# Stepwise redesign of a minibinder against histidyl-tRNA synthetase

The target was histidyl-tRNA synthetase from Eubacteriales, possibly a single domain of it, and the binder was a 78-residue minibinder.

Target sequence: MIEACGGKPTPGIGFAIGLERLLMVMENQGITFPEPKGLDIFIATIGEKADRYAEKMVYQLRKEGLSAQKDLIGKSVKAQMKYADKLGAKYSIVLGDDEIDSGKAVLKNMETGDQKEISLDTLICRLKM

Starting binder sequence: GSEEVARILRRVRERLAEAVMNAKSEFELERMMEQIFKDAFEEVENMLSDEEMDEFEEILYDFAYIYQYLFKYLMAQQ

Modelled complex:
Amino acid sequence: MIEACGGKPTPGIGFAIGLERLLMVMENQGITFPEPKGLDIFIATIGEKADRYAEKMVYQLRKEGLSAQKDLIGKSVKAQMKYADKLGAKYSIVLGDDEIDSGKAVLKNMETGDQKEISLDTLICRLKM
Amino acid sequence: GSEEVARILRRVRERLAEAVMNAKSEFELERMMEQIFKDAFEEVENMLSDEEMDEFEEILYDFAYIYQYLFKYLMAQQ
Repeated sequence: MIEACGGKPTPGIGFAIGLERLLMVMENQGITFPEPKGLDIFIATIGEKADRYAEKMVYQLRKEGLSAQKDLIGKSVKAQMKYADKLGAKYSIVLGDDEIDSGKAVLKNMETGDQKEISLDTLICRLKM
Repeated sequence: GSEEVARILRRVRERLAEAVMNAKSEFELERMMEQIFKDAFEEVENMLSDEEMDEFEEILYDFAYIYQYLFKYLMAQQ
């Protein structure tokens, strides 16, 4: 309960403090966040077509035992890539209409910065190497 | 105003908490979260400056991070 942490939300954009208070409530209740596990891949998307495709990709990746997420917010690619980095993703890929239509996209190694165009059909095999 | 944005964010947190408790899979949670975020952006449409919108977006990413972790934690306690 937020009241147990002694505060009501503050007004305005500064209300990001509400998130910090939520974390305090969880700590006070003895809930510890485990250290974040990195993702194998983050899928950034541009447009609804790519978003629907990414949803299917994430499902298939998870079936193969890989940890995968796609963007849930639907905002700029810049924001999505910042979030991928925050999540500790090993790889990222950006999908738009062109990538879906061609079946090819650039796979980025988030640690090294290396980028390589790949066929989407080969993605799972590449990530399991 | 700022008071209205705070109310929107409170509703987002409440809906996210409900989604965490009700979702039966990570996939289902993510679909619920997407709708919650879409609704939130529609509610603040034309209320925020570009800078305020960027901050709002960052807050929603923070929420996504926390509530997905909470869900994974609770599923592991099963």

Every structure and outcome below is a structure prediction model's view of the interface, not a laboratory measurement.

## Phe37Leu + Asp62Glu

Summary for Phe37Leu + Asp62Glu: a large predicted setback, so the starting design remained the baseline. Phe37, on the binder's second helix, had packed on target Leu72 and Ile73; Leu37 reached only Ile73. On helix 3, Glu62 kept the salt bridge that Asp62 had made with target Lys86. The pose also shifted, and the backbone hydrogen bond from binder Tyr65 to target Tyr83 was lost, while binder Glu57 gained contacts with target Ser76 and Ala79. The smaller, non-aromatic Leu probably covered the oily patch less well, though the paired swap does not isolate its effect.

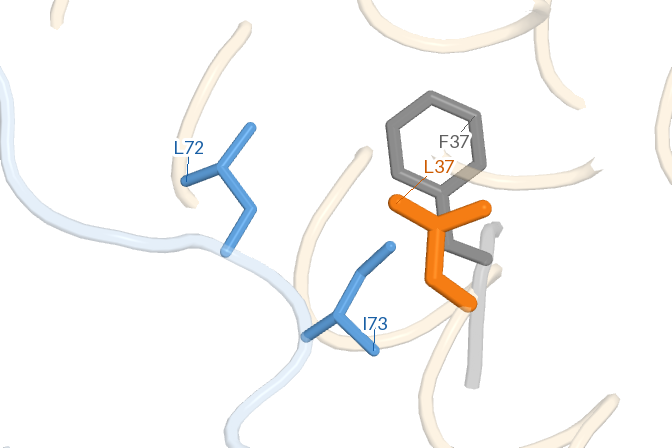
Close-up of Phe37Leu with target Leu72 and Ile73; the old side chain is gray, the new one orange and the target's residues blue. In every panel, a dashed line is a polar contact in that particular model; the discussion ignores those that don't recur across predictions.

## Glu34Met + Lys72Gln

Our model estimated that Glu34Met + Lys72Gln did not appreciably change binding, and the baseline stayed as it was. Glu34, on helix 2, had faced mixed surroundings: a salt bridge with target Lys70, packing on target Leu72, and like charges nearby in target Asp51 and Glu55. Met34 kept only the packing on Leu72. Lys72, on helix 3, had just grazed target Gln69, and Gln72 had no steady contact; a hydrogen bond from neighboring Gln68 to Gln69 also went. Plausibly, removing Glu34 gave up an attraction and a repulsion of similar weight.

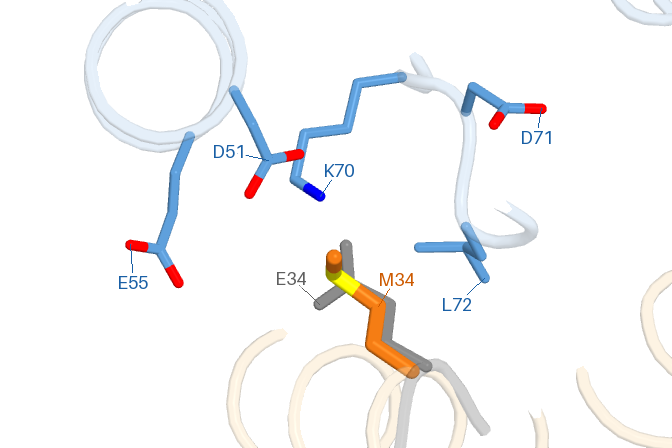
Close-up of Glu34Met with target Asp51, Glu55, Lys70, Asp71 and Leu72.

## Tyr69Arg

Flagging Tyr69Arg: probably indistinguishable from the running best, which was therefore retained. Tyr69, on helix 3, had packed on target Phe33, Pro34 and Pro36. Arg69 still lay against Phe33 and Pro36 but lost Pro34, while the adjacent binder residue Leu70 picked up packing on Phe33. The long side chain of Arg could probably still cover part of this aromatic and proline-rich surface, despite its charge.

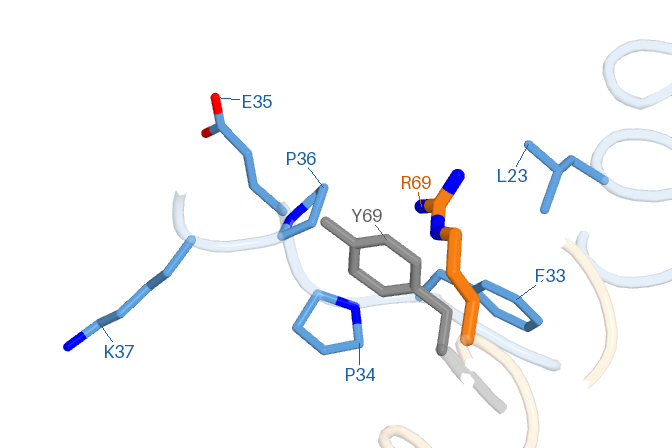
Close-up of Tyr69Arg with target Phe33, Pro34 and Pro36 among the residues drawn.

## Leu60Met

Here Leu60Met was examined, and binding to the target was predicted to be enhanced by it. The variant became the new baseline, carrying Met60 forward. Residue 60 sits on helix 3, where Leu had made only marginal contact with target Ile73; Met did no more. The pose shifted, but the listed contacts do not explain the gain. The swap exchanged one oily side chain for another that is more flexible, and nothing more specific can be inferred.

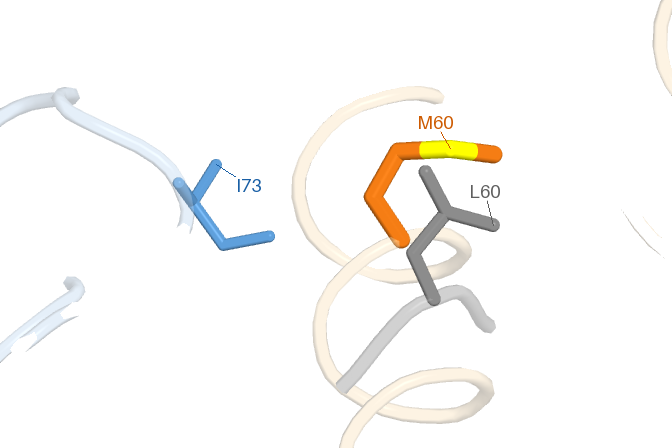
Close-up of Leu60Met with target Ile73.

## Glu14Arg

Following Glu14Arg, the complex with the target was predicted to be about equally stable, and the Met60 design stayed as the baseline. Position 14 is on helix 1, and neither the original Glu nor the new Arg held a steady contact with the target. The pose shifted somewhat. Even a full reversal of charge probably mattered little here because the side chain had no steady partner on the target.

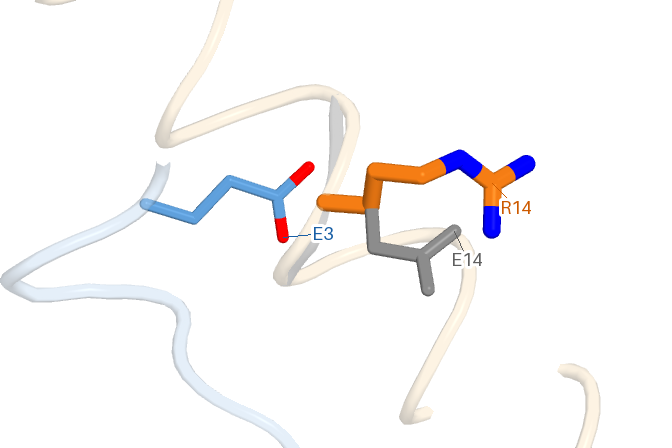
Close-up of Glu14Arg with target Glu3, the old binder laid onto the new pose.

## Leu74Lys

Summary for Leu74Lys: a neutral change by prediction, with no update to the baseline. Leu74 lies near the end of helix 3 and had no steady target contact; Lys74 had none either, although the pose moved. As at position 14, the lack of a direct partner is the likeliest reason that so marked a change, from oily to charged, went almost unnoticed.

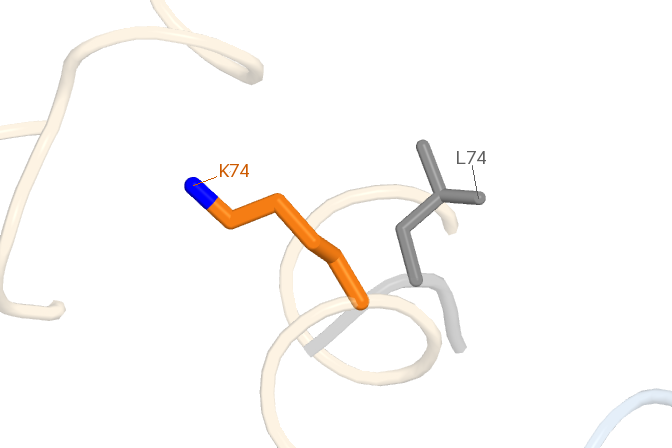
Close-up of Leu74Lys, with no target residue close enough to be drawn.

## Glu57Met + Ile59Lys

Our model estimated that Glu57Met + Ile59Lys left binding about the same, so neither swap was carried forward. Both positions are on helix 3. Glu57 had packed on target Lys75; Met57 kept that contact and added target Ala79. Ile59 had only brushed target Ile13, and Lys59 found no steady contact. In the shifted pose, binder Met21 gained packing on target Phe15 and binder Tyr69 on Pro34 and Pro36, while binder Tyr73 lost Phe33. These gains and losses may have offset one another.

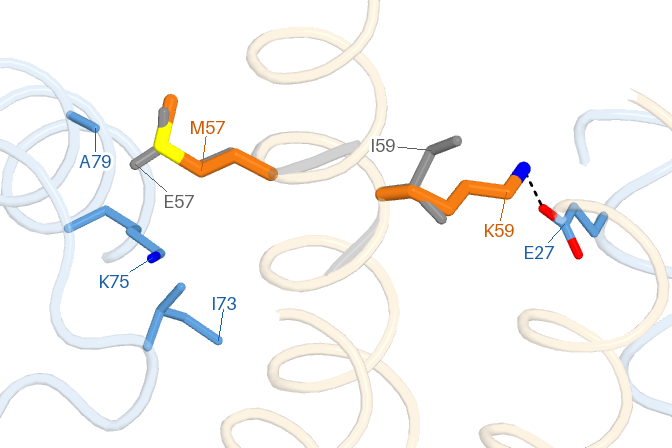
Close-up of Glu57Met + Ile59Lys with target Glu27, Ile73, Lys75 and Ala79, the old binder laid onto the new pose.

## Ile66Met

Flagging Ile66Met: probably on a par with the running best, which did not change. Ile66, on helix 3, had packed on target Leu19. Met66 left that residue and packed instead on target Leu23, Met24 and Glu27, and in the shifted pose binder Tyr67 gained a hydrogen bond to target Glu20. One oily side chain had replaced another, and the new neighbors probably made up for the old one without adding a clear advantage.

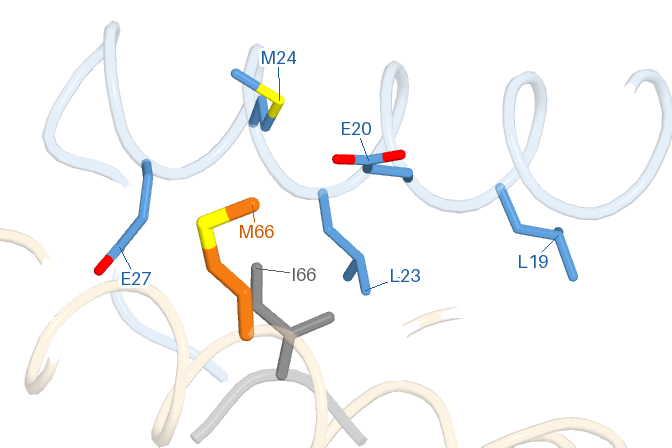
Close-up of Ile66Met with target Leu19, Glu20, Leu23, Met24 and Glu27.

## Tyr61Val + Ile66Gln

Here Tyr61Val + Ile66Gln was examined, and predicted binding was essentially unaffected by the pair; the baseline held. Tyr61, on helix 3, had hydrogen-bonded to target Asp71 and packed on Asp71, Ile73, Ala79 and Tyr83. Val61 kept Ile73 and Tyr83, added Lys86, and lost the hydrogen bond. Gln66 exchanged target Leu19 for Leu23. Elsewhere, binder Tyr65 lost its contacts with target Tyr83 and binder Glu26 its packing on Arg62, while binder Met21 gained Phe15 and Leu19 and Glu57 gained Ala79. With so much lost, the contacts do not readily explain why the result was neutral.

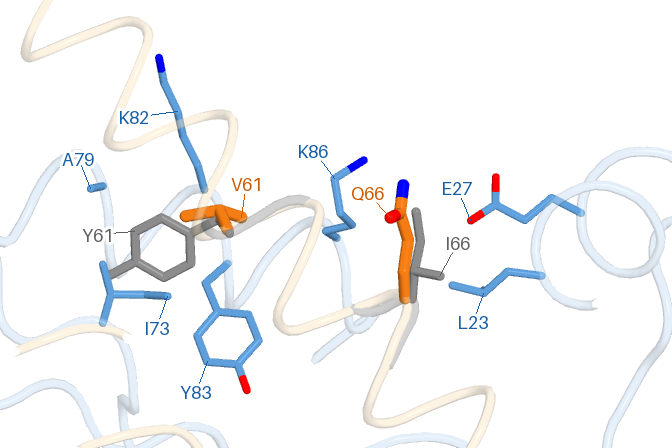
Close-up of Tyr61Val + Ile66Gln with target Leu23, Ile73, Ala79, Tyr83 and Lys86 among the residues drawn, the old binder laid onto the new pose.

## Ala6Leu + Tyr69Met

Following Ala6Leu + Tyr69Met, the complex was predicted to be neither clearly more nor clearly less stable, and the baseline was kept. Ala6, on helix 1, had no steady target contact, and the larger Leu6 only skimmed target Gly14 and Phe15. On helix 3, Tyr69 had packed on target Phe33, and Met69 packed on Phe33 and Pro34. The pose shifted, with binder Glu55 gaining target Ile2 and binder Tyr73 losing Phe33. Met is oily enough to suit this surface, which may be why losing the aromatic ring cost little.

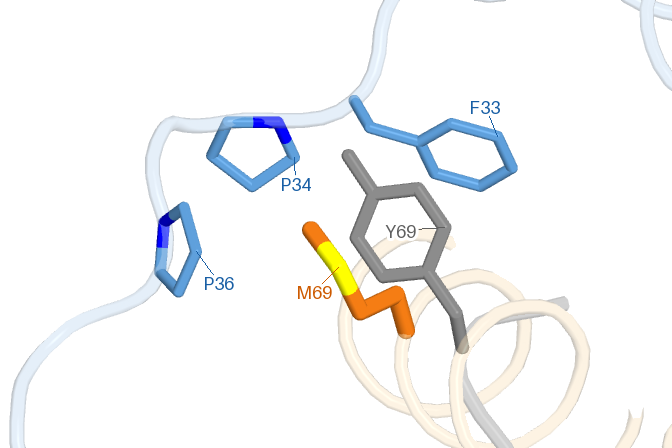
Close-up of Tyr69Met with target Phe33, Pro34 and Pro36.

## Glu26Leu + Lys72Leu

Summary for Glu26Leu + Lys72Leu: no clear predicted change, and the baseline stood. Glu26, on helix 2, had both packed on target Arg62 and formed a salt bridge with it; Leu26 kept the packing but could not keep the charge pairing. On helix 3, Lys72 had barely met target Gln69, whereas Leu72 packed on target Pro36. Binder Glu57 also gained Ala79 as the pose shifted. The new oily contact may have compensated for the lost salt bridge.

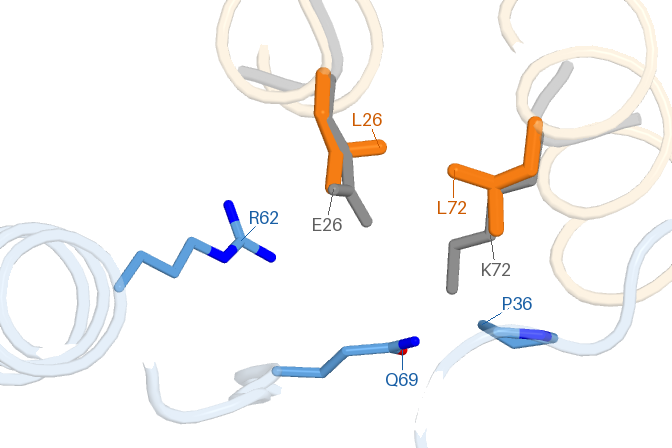
Close-up of Glu26Leu + Lys72Leu with target Pro36, Arg62 and Gln69.

## Met60Lys + Ile66Glu

Our model estimated that Met60Lys + Ile66Glu greatly diminished binding, so the baseline was left alone. Both positions are on helix 3: Met60 had lightly touched target Ile73, and Ile66 had packed on target Leu19. For the variant, the model could not settle on a trustworthy placement of the binder, so there are no new contacts to compare. Putting charges beside oily target residues is a likely cause, but the pair does not show whether Lys60, Glu66 or both were responsible.

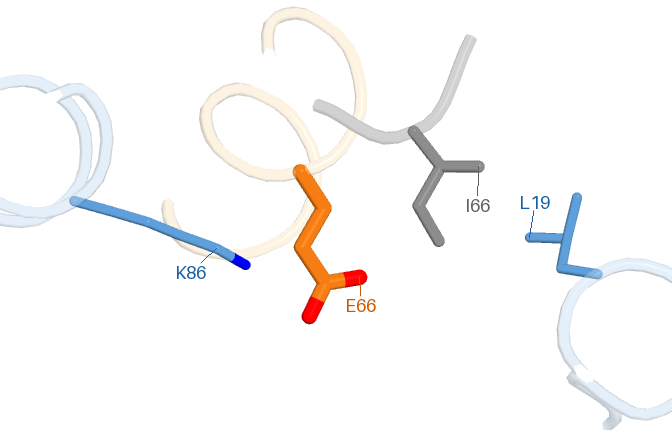
Close-up of Ile66Glu with target Leu19 and Lys86, the variant laid onto the earlier design's pose.

## Glu57Val + Ile66Tyr

Flagging Glu57Val + Ile66Tyr: probably tighter than the running best. Both swaps were carried forward, joining Met60 in the new baseline. On helix 3, Val57 kept the packing on target Lys75 that Glu57 had made. Tyr66 gave up target Leu19 and packed on target Met26 and Phe33 instead, and in the shifted pose binder Tyr69 gained Pro34. The aromatic ring of Tyr66 against these oily residues is a plausible source of the gain, but the contribution of Val57 was not separated from it.

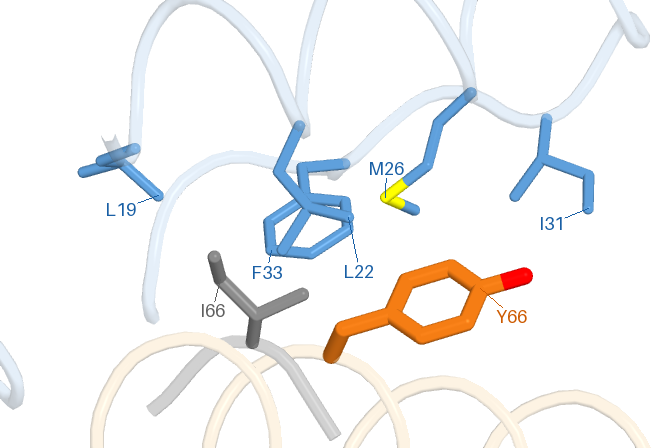
Close-up of Ile66Tyr with target Leu19, Leu22, Met26, Ile31 and Phe33.

## Ser2Gly + Glu18Arg

Here Ser2Gly + Glu18Arg was examined, and the model expected binding to be much the same with it as without it. The baseline did not move. Both positions are on helix 1, and neither had a steady target contact before or after. The pose shifted, and binder Arg13 gained a salt bridge with target Glu20. That extra charge pair brought no clear predicted benefit; the swapped residues themselves probably mattered little because they did not engage the target.

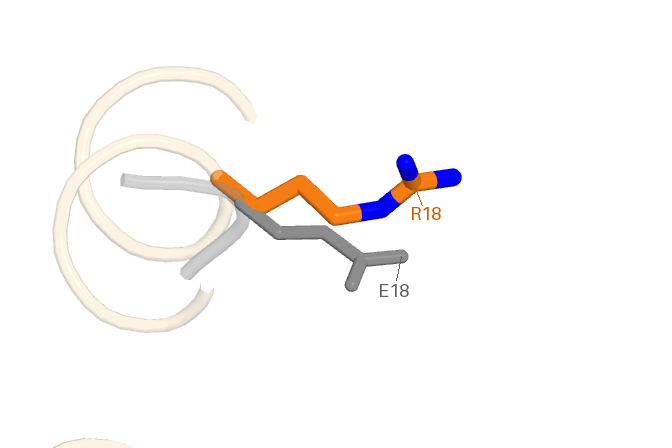
Close-up of Glu18Arg, with no target residue close enough to be drawn.

## Arg31Glu + Phe37Ile

Following Arg31Glu + Phe37Ile, the complex with the target was predicted to be less stable, and the baseline was retained. On helix 2, Arg31 had formed a salt bridge with target Glu55; Glu31 made no steady contact. Phe37 had packed on target Leu72 and Ile73, and Ile37 kept only Ile73. Binder Met33 also lost its packing on Leu72. A lost charge pair and thinner oily cover both fit the result, but their shares cannot be told apart.

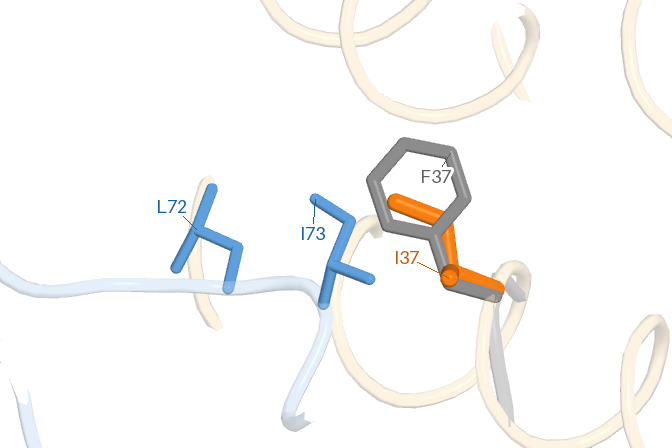
Close-up of Phe37Ile with target Leu72 and Ile73, the old binder laid onto the new pose.

## Glu26Gln + Tyr69Met

Summary for Glu26Gln + Tyr69Met: a neutral change as modelled, leaving the baseline in place. Gln26, on helix 2, still packed on target Arg62 but no longer had the charge for a salt bridge. On helix 3, Met69 held on to target Phe33 and lost Pro34. Binder Glu30 also pairs with Arg62, which may have softened the loss at position 26.

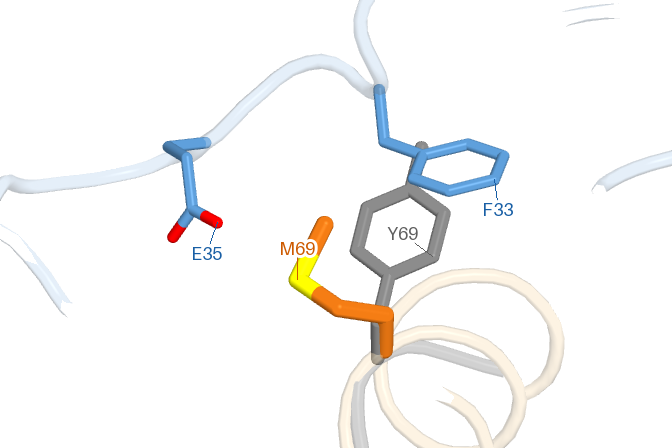
Close-up of Tyr69Met with target Phe33 and Glu35, the old binder laid onto the new pose.

## Glu34Arg

Our model estimated that Glu34Arg did not materially change binding, so Glu34 remained in the baseline. On helix 2, Glu34 had a salt bridge with target Lys70, like charges near target Asp51 and Glu55, and packing on target Leu72. Arg34 reversed the pattern: it paired with Asp51, sat near the like charge of Lys70, and kept Leu72. Its side chain also hydrogen-bonded to the backbone of target Leu72 and Ile73. With acidic and basic residues both close by, either charge probably met one partner and one opponent.

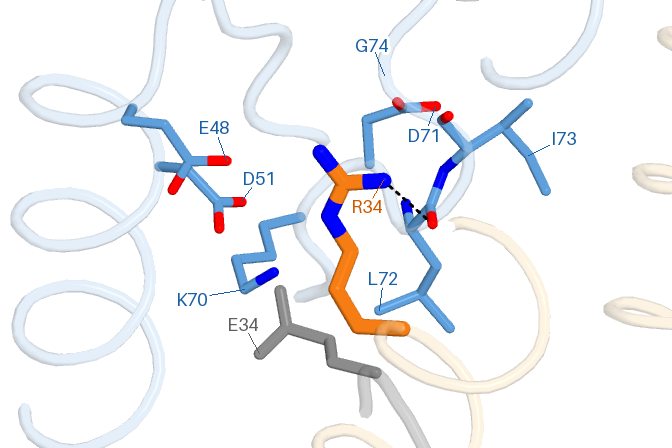
Close-up of Glu34Arg with target Asp51, Lys70, Leu72 and Ile73 among the residues drawn.

## The design after the last step

The best design overall was the one reached at Glu57Val + Ile66Tyr. It differs from the start by Glu57Val, Leu60Met and Ile66Tyr, and was predicted to bind better than the starting design.

Final binder sequence: GSEEVARILRRVRERLAEAVMNAKSEFELERMMEQIFKDAFEEVENMLSDEEMDEFVEIMYDFAYYYQYLFKYLMAQQ

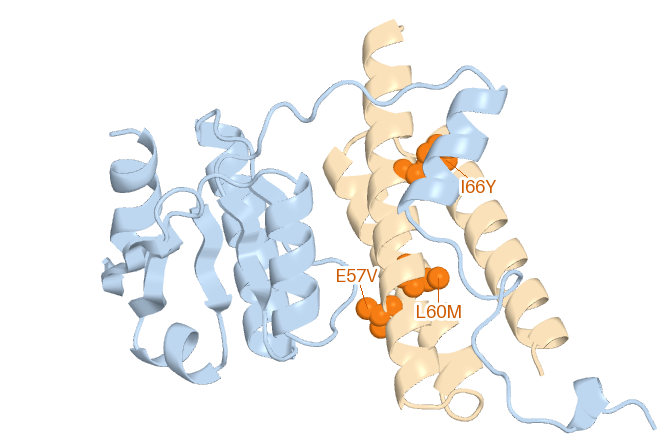
The whole final complex, with the target pale blue, the binder pale orange and the side chains that differ from the start shown as orange spheres.

## What this target wants from a binder

The predictions favor a binder that presents helices 2 and 3 to the target, with oily and aromatic side chains at the center and charges placed to match their neighbors.

On helix 2, position 37 appears to need a large aromatic side chain. Phe37 covers target Leu72 and Ile73, and both smaller replacements, Leu and Ile, lost Leu72 in variants predicted to be worse, though each came with another swap. Position 31 faces target Glu55, so a positive charge suits it and a negative one is best avoided, with the same caution about pairing. Position 34 is permissive: Glu, Met and Arg ranked alike, and all three packed on Leu72. At position 26, packing on target Arg62 seemed to be enough, since Leu and Gln were tolerated without the salt bridge.

On helix 3, position 66 lies over an oily region. Tyr, packing on target Met26 and Phe33, came with a predicted gain; Met and Gln were neutral, and Glu appeared in a variant that fared far worse. An aromatic residue is therefore the favored choice, and a negative charge a risk. Met at position 60 is favored for reasons the contacts do not reveal, and Lys there is suspect. Position 57 accepted Val and Met, both of which kept the packing on target Lys75. Position 69 tolerated Tyr, Met and Arg, all of which kept contact with target Phe33. Tyr61 has many contacts, yet Val was tolerated there alongside another swap, so its importance remains uncertain.

Several other contacts in the final design fit their surroundings but were hardly tested: Glu30 with target Arg62, Glu58 with target Lys82, Asp62 with target Lys86, and Tyr65 against target Tyr83, Lys86 and Leu87. Keeping them is the cautious choice. Swaps at positions without steady target contact, such as 2, 14, 18 and 74, made little predicted difference, so effort is better spent on the residues that face the target.